# Interface mutations in a nanobody designed against a HigA-family antidote protein

The site considered here asks a binder to cover exposed methionine and aromatic side chains while also accommodating the glutamates, arginine and hydroxyl groups scattered among them. It spans helices and adjoining loops of the target, a HigA-family addiction module antidote protein from Burkholderiales. All structures described below, and all gains, losses and unchanged outcomes, were computed rather than measured.

Target sequence: MITMHPGEYLQVSYMEPHGLTQKDLAASLGVSTAAVSRLLAGKSDLSPEMAVRLQLVFGRSAESWMSMQTSHSLALAKAALDPASVRPIFLGEKDAA

Starting nanobody (VHH, 121 residues): EVQLVESGGGTVQPGGSLRLSCEVSGTISSINAMGWDRQAPGKQRELVATITSTGSIYYADSVKGRFAISRDKDKNTVYLEMNNLKPEDTAVYYCDVPVTLPRTGAIRDSWGQGTQVTVSS

Residues are numbered sequentially along each chain, without an antibody numbering scheme. In the starting model, the binder's CDR1 lay against target Val12, Ser13 and Pro17, and CDR2 reached from target Met4 and Glu8 to the helix bearing Ser67, Met68 and Ser71. CDR3 covered target Tyr14, His18, Leu20 and Phe58, while binder Asp37, Asp96 and Asp109 formed salt bridges with target Arg60. Each mutant was made from, and compared with, the baseline, meaning the best design up to that point.

## P98I

With P98I in place, predicted binding was weaker than for the baseline. Pro98 in CDR3 had rested against target Ser13 and Tyr14, and isoleucine kept these partners. The binder shifted, however, and its Asn32 lost both packing and a hydrogen bond with target Val12, bonding to the backbone of target Tyr14 instead. The branched side chain may have fitted less easily than the compact proline ring.

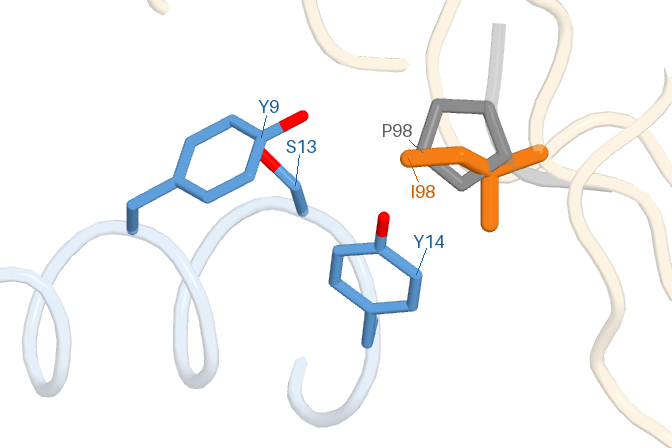
P98I beside target Tyr9, Ser13 and Tyr14, with the old side chain in gray, the new one in orange and target residues in blue. Each close-up shows one of several predicted models, with close polar atoms joined by dashes; some don't hold up in repeat predictions, and the text doesn't count them.

## N32S

Introduced into CDR1, N32S compromised the modelled affinity. Asn32 had hydrogen-bonded to the backbone of target Val12 and lain against Val12 and Pro17, whereas serine retained only the Pro17 contact. Serine was probably too short to reach the same backbone group.

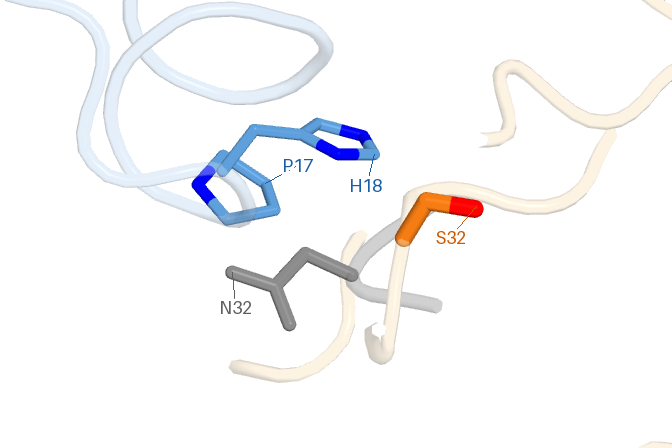
N32S near target Pro17 and His18, with the old binder superposed on the new pose.

## S56D

The S56D mutation hurt predicted binding. Ser56 in CDR2 had touched target Met4 and hydrogen-bonded to target Glu8, but aspartate made no lasting contact with the target. A likely reason is that a hydroxyl able to donate a hydrogen bond to glutamate gave way to a carboxylate that repels it.

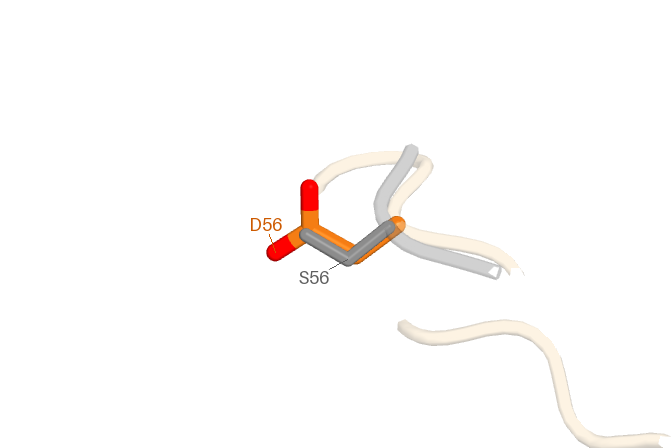
S56D, with the old binder superposed on the new pose and no target residue near enough to be drawn.

## Y58S

For Y58S, the computed direction of binding was downward. The ring of Tyr58 in CDR2 had covered target Ser67, Met68 and Ser71, while serine only grazed Met4, Met68 and Ser71. A new hydrogen bond from the backbone of binder Tyr59 to target Ser71 apparently did not make up for the loss of broad contact with the helix.

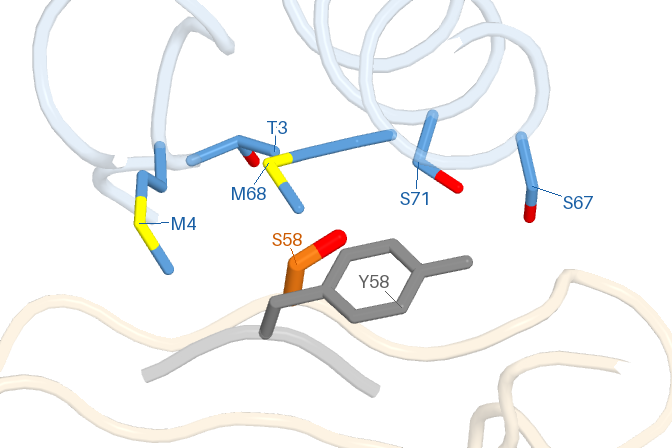
Y58S with target Thr3, Met4, Ser67, Met68 and Ser71.

## A33R

The predicted affinity of the A33R mutant seemed about the same as that of the baseline. Ala33 in CDR1 had touched target Ser13; arginine hydrogen-bonded to Tyr9 and Ser13 and lay along Tyr9 and Val12. It also brought a positive charge close to target Arg60, and binder Asn32 lost its hydrogen bond to target Val12. These effects may have cancelled, and the mutation was not kept.

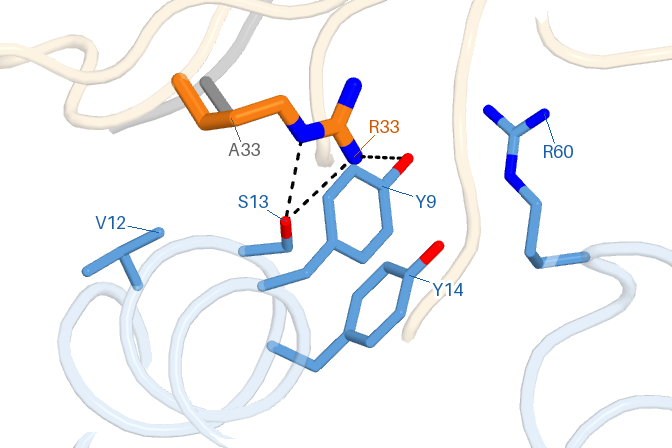
A33R among target Tyr9, Val12, Ser13, Tyr14 and Arg60.

## P98Y

With P98Y in place, binding was predicted to be far weaker than for the baseline. The mutant could not be placed reliably on the target, so its contacts could not be assigned. Together with P98I, this suggested that the space beside target Ser13 and Tyr14 was tight, or that CDR3 depended on proline's restricted backbone.

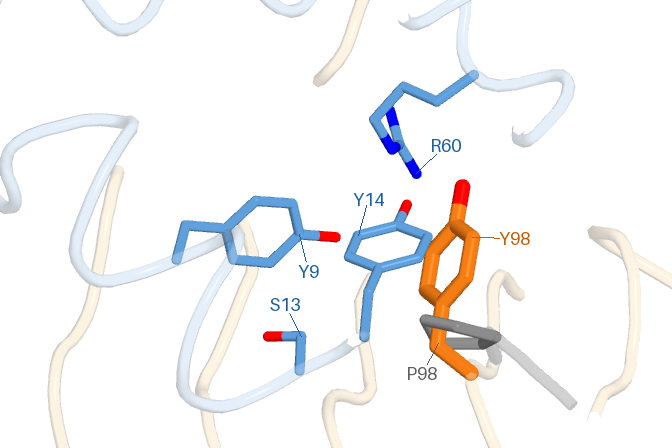
P98Y overlaid on the earlier design's pose, with target Tyr9, Ser13, Tyr14 and Arg60.

## S56G/Y58L/I107F

Introduced together, S56G/Y58L/I107F severely compromised the computed affinity, and no trustworthy binding geometry emerged. In CDR2, the mutations removed the hydroxyl that had bonded to target Glu8 and the ring that had covered target Met68. In CDR3, they enlarged Ile107, which had nestled against target His18, Leu20 and Phe58. The share of each mutation could not be separated.

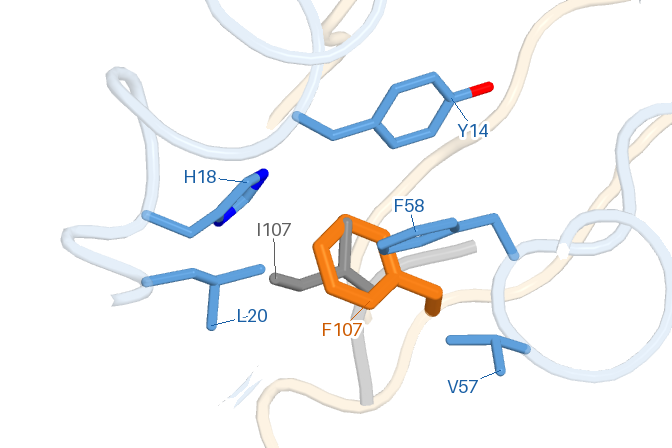
I107F with target Tyr14, His18, Leu20, Val57 and Phe58.

## S30D/N32K/V99K

The S30D/N32K/V99K combination was roughly neutral for predicted binding. In CDR1, Lys32 stayed against target Val12 but exchanged asparagine's hydrogen bond and Pro17 contact for a salt bridge with target Glu16. Ser30 had only brushed target Pro17, and Asp30 found no stable partner. In CDR3, Lys99 made a backbone hydrogen bond to target His18, which valine had scarcely reached. The binder also shifted, so gains and losses may have balanced. The starting design remained the baseline.

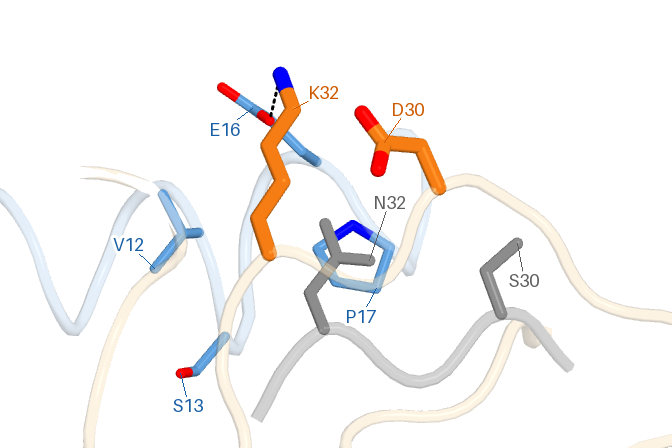
N32K and S30D with target Val12, Ser13, Glu16 and Pro17.

## N32F/I107M/D109E

For N32F/I107M/D109E, predicted binding moved downward. Phe32 lay against target Val12, Glu16 and Pro17 but could not supply asparagine's hydrogen bond. Met107 kept target His18 while losing Leu20 and Phe58. Also in CDR3, Glu109 retained aspartate's contacts with target Tyr14, but lost the salt bridge to Arg60 and the main-chain hydrogen bond with target Phe58. The binder sat differently as well, and any of these changes could have contributed.

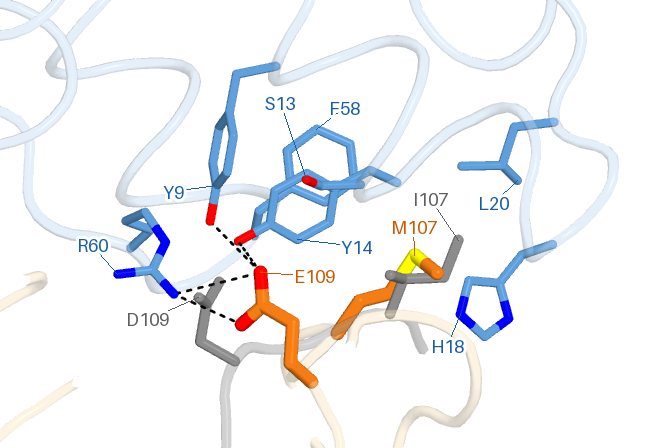
I107M and D109E with target Tyr14, His18, Leu20, Phe58 and Arg60.

## I57W

Compared with the baseline, the I57W mutant had a higher predicted affinity. Ile57 in CDR2 had made only glancing contact with target Thr3 and Met4. Tryptophan spread across target Met1, Ile2 and Thr3, and its backbone hydrogen-bonded to that of Met4. The broad indole plausibly gave the target's N-terminal segment a surface to settle on. I57W was carried forward into the new baseline.

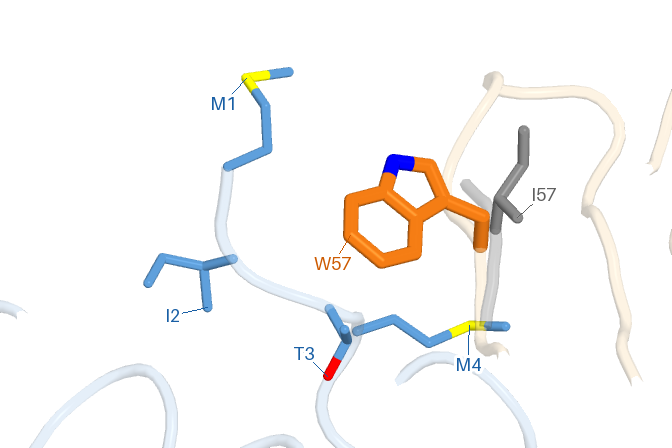
I57W with target Met1, Ile2, Thr3 and Met4.

## P98I in the I57W background

With P98I added to I57W, modelled binding was far weaker than for the baseline. Isoleucine again touched target Ser13 and Tyr14, but lacked the backbone hydrogen bond to target His18 that proline made in this background. Binder Asn32, Ala33 and Trp57 also lost packing against target Val12, Ser13 and Ile2, respectively. Proline thus appeared to support contacts beyond its own.

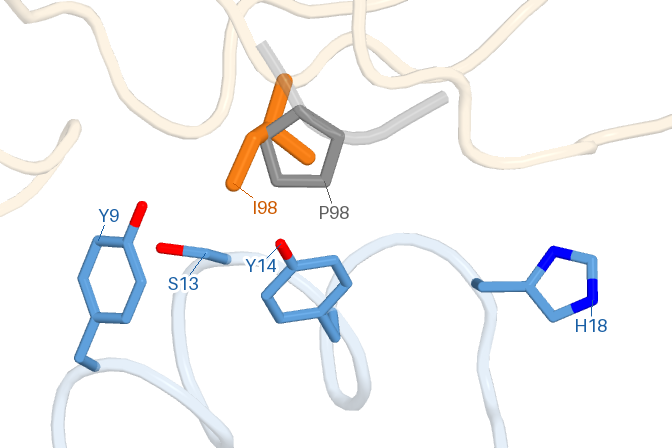
P98I with target Tyr9, Ser13, Tyr14 and His18.

## S30Y

Introduced into CDR1, S30Y left the expected affinity essentially conserved. Tyrosine rested on target Pro17, which serine had hardly touched, while binder Arg108 lost its hydrogen bond to the backbone of target Phe58. Added contact at this edge of the interface may have been worth little, and the mutation was not retained.

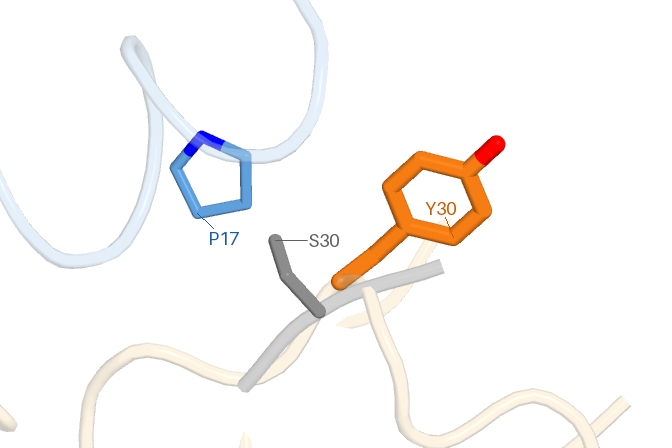
S30Y beside target Pro17.

## S29Y/W57T/D109E

The S29Y/W57T/D109E combination greatly hurt predicted binding. Thr57 kept the main-chain hydrogen bond with target Met4 but gave up the indole's coverage of Met1, Ile2 and Thr3. Glu109 held none of aspartate's contacts with target Tyr14, Phe58 and Arg60. In CDR1, Tyr29 had no persistent partner where serine had skimmed target Pro17, and the binder moved on the target. The losses at positions 57 and 109 were plausible causes, although neither mutation was tested alone.

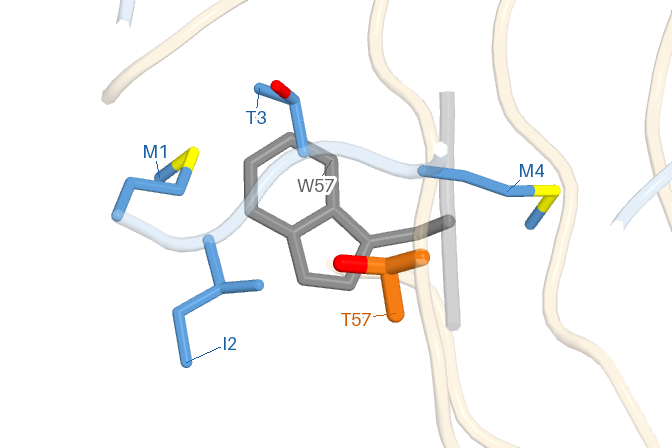
W57T with target Met1, Ile2, Thr3 and Met4.

## Y58F

For Y58F, the computed direction of binding was upward. Phenylalanine covered target Ser67, Met68 and Ser71 just as tyrosine had, and binder Leu47 lost contact with target Arg60, so the contacts did not explain the gain. One possibility is that the tyrosine hydroxyl, which had no hydrogen bond to the target, was costly to bury. Y58F joined I57W in the baseline.

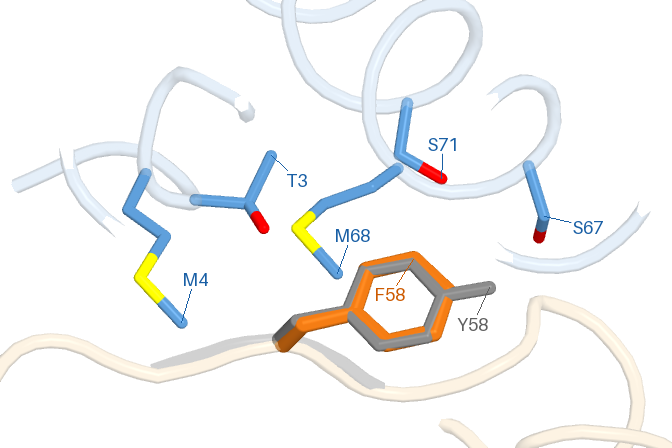
Y58F with target Thr3, Met4, Ser67, Met68 and Ser71.

## A33S/T54R/D109Q

The predicted affinity of the A33S/T54R/D109Q mutant was higher than that of the baseline. Ser33 added a hydrogen bond to target Ser13 while preserving alanine's packing. In CDR2, Thr54 had scarcely reached target Glu8, whereas Arg54 lay against target Val12 and formed a salt bridge with Glu16.

Gln109 kept the hydrogen bond to target Tyr14, the main-chain bond with target Phe58 and the packing against Arg60. The salt bridges to Arg60 from binder positions 109 and 37 were lost, although that from Asp96 remained. The new polar pairings may have outweighed these losses, but no single mutation could be credited. All three were carried forward.

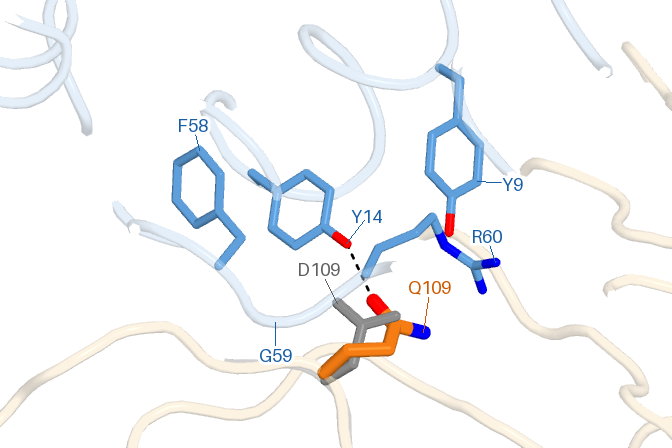
D109Q with target Tyr9, Tyr14, Phe58, Gly59 and Arg60.

## F58L

With F58L in the binder, predicted binding was far weaker than for the baseline. Leucine still touched target Met68 and Ser71 but no longer reached Ser67. Framework residue Leu47 came away from target Arg60 and Ser64, and binder Trp57 gained contact with target Met1 while losing a backbone hydrogen bond to Thr3. Read alongside Y58S and Y58F, this suggested that the helix favored a flat aromatic ring and that hydrophobicity alone was insufficient.

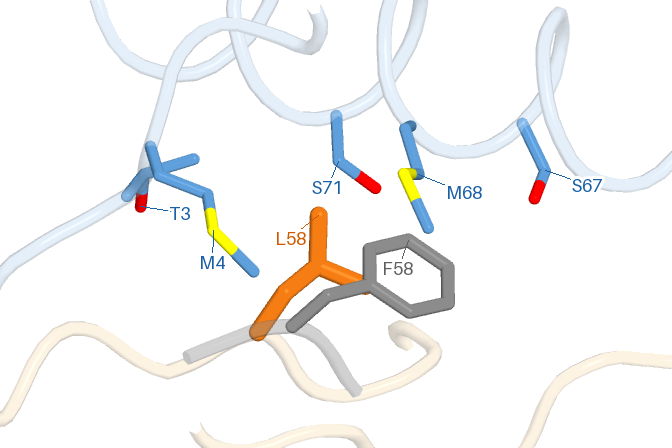
F58L with target Thr3, Met4, Ser67, Met68 and Ser71.

## T50Y

Introduced into CDR2, T50Y sharply compromised the modelled affinity. Threonine had touched target Tyr9, and tyrosine extended this contact to Met4 and Met68. However, binder Leu47 parted from target Arg60, and Trp57 lost its packing with target Ile2 and its backbone hydrogen bond to Thr3. The larger ring may have acted as a wedge, gaining contacts at its neighbors' expense.

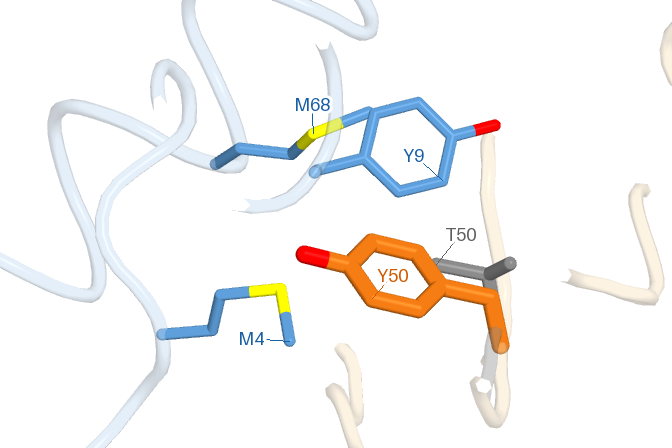
T50Y with target Met4, Tyr9 and Met68.

## A33S/T54R/I57W/Y58F/D109Q

The best design overall carried A33S/T54R/I57W/Y58F/D109Q. It was predicted to bind far better than the starting nanobody, and its interface was modelled with confidence.

Final sequence: EVQLVESGGGTVQPGGSLRLSCEVSGTISSINSMGWDRQAPGKQRELVATITSRGSWFYADSVKGRFAISRDKDKNTVYLEMNNLKPEDTAVYYCDVPVTLPRTGAIRQSWGQGTQVTVSS

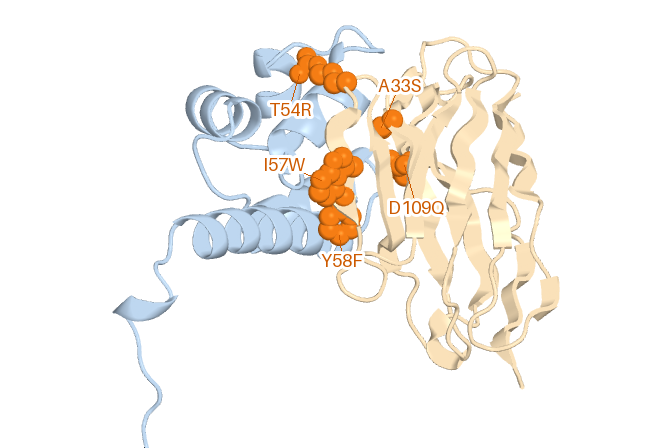
The whole final complex, with the target in pale blue, the binder in pale orange and the side chains that differ from the start as orange spheres.

## What the predictions favored

The predictions favored aromatic side chains at adjacent CDR2 positions: tryptophan at 57 against the target's N-terminal segment, and phenylalanine at 58 across target Ser67, Met68 and Ser71. These were the only gains traced to single mutations. Binder Ser33, Arg54 and Gln109 were favored as a set, offering a hydroxyl to target Ser13, a positive charge to Glu16 and a neutral amide to Tyr14.

They also favored keeping proline at binder position 98, a small hydrogen-bond donor at 56 facing target Glu8, and a side chain at 32 that reaches target Val12, as asparagine did. Binder Ile107 on the patch around target Leu20 and Phe58, and binder Asp96 paired with target Arg60, persisted in the final interface, although neither was tested alone.

The changes to avoid, by these predictions, were bulkier residues at binder positions 50 and 98, a negative charge at 56 and loss of the ring at 58. Glutamate at 109 was suspect, having appeared only in unfavorable combinations. Extra bulk was favored where it met the previously little-covered N-terminus of the target, and disfavored where it cost the binder established contacts without adequate return.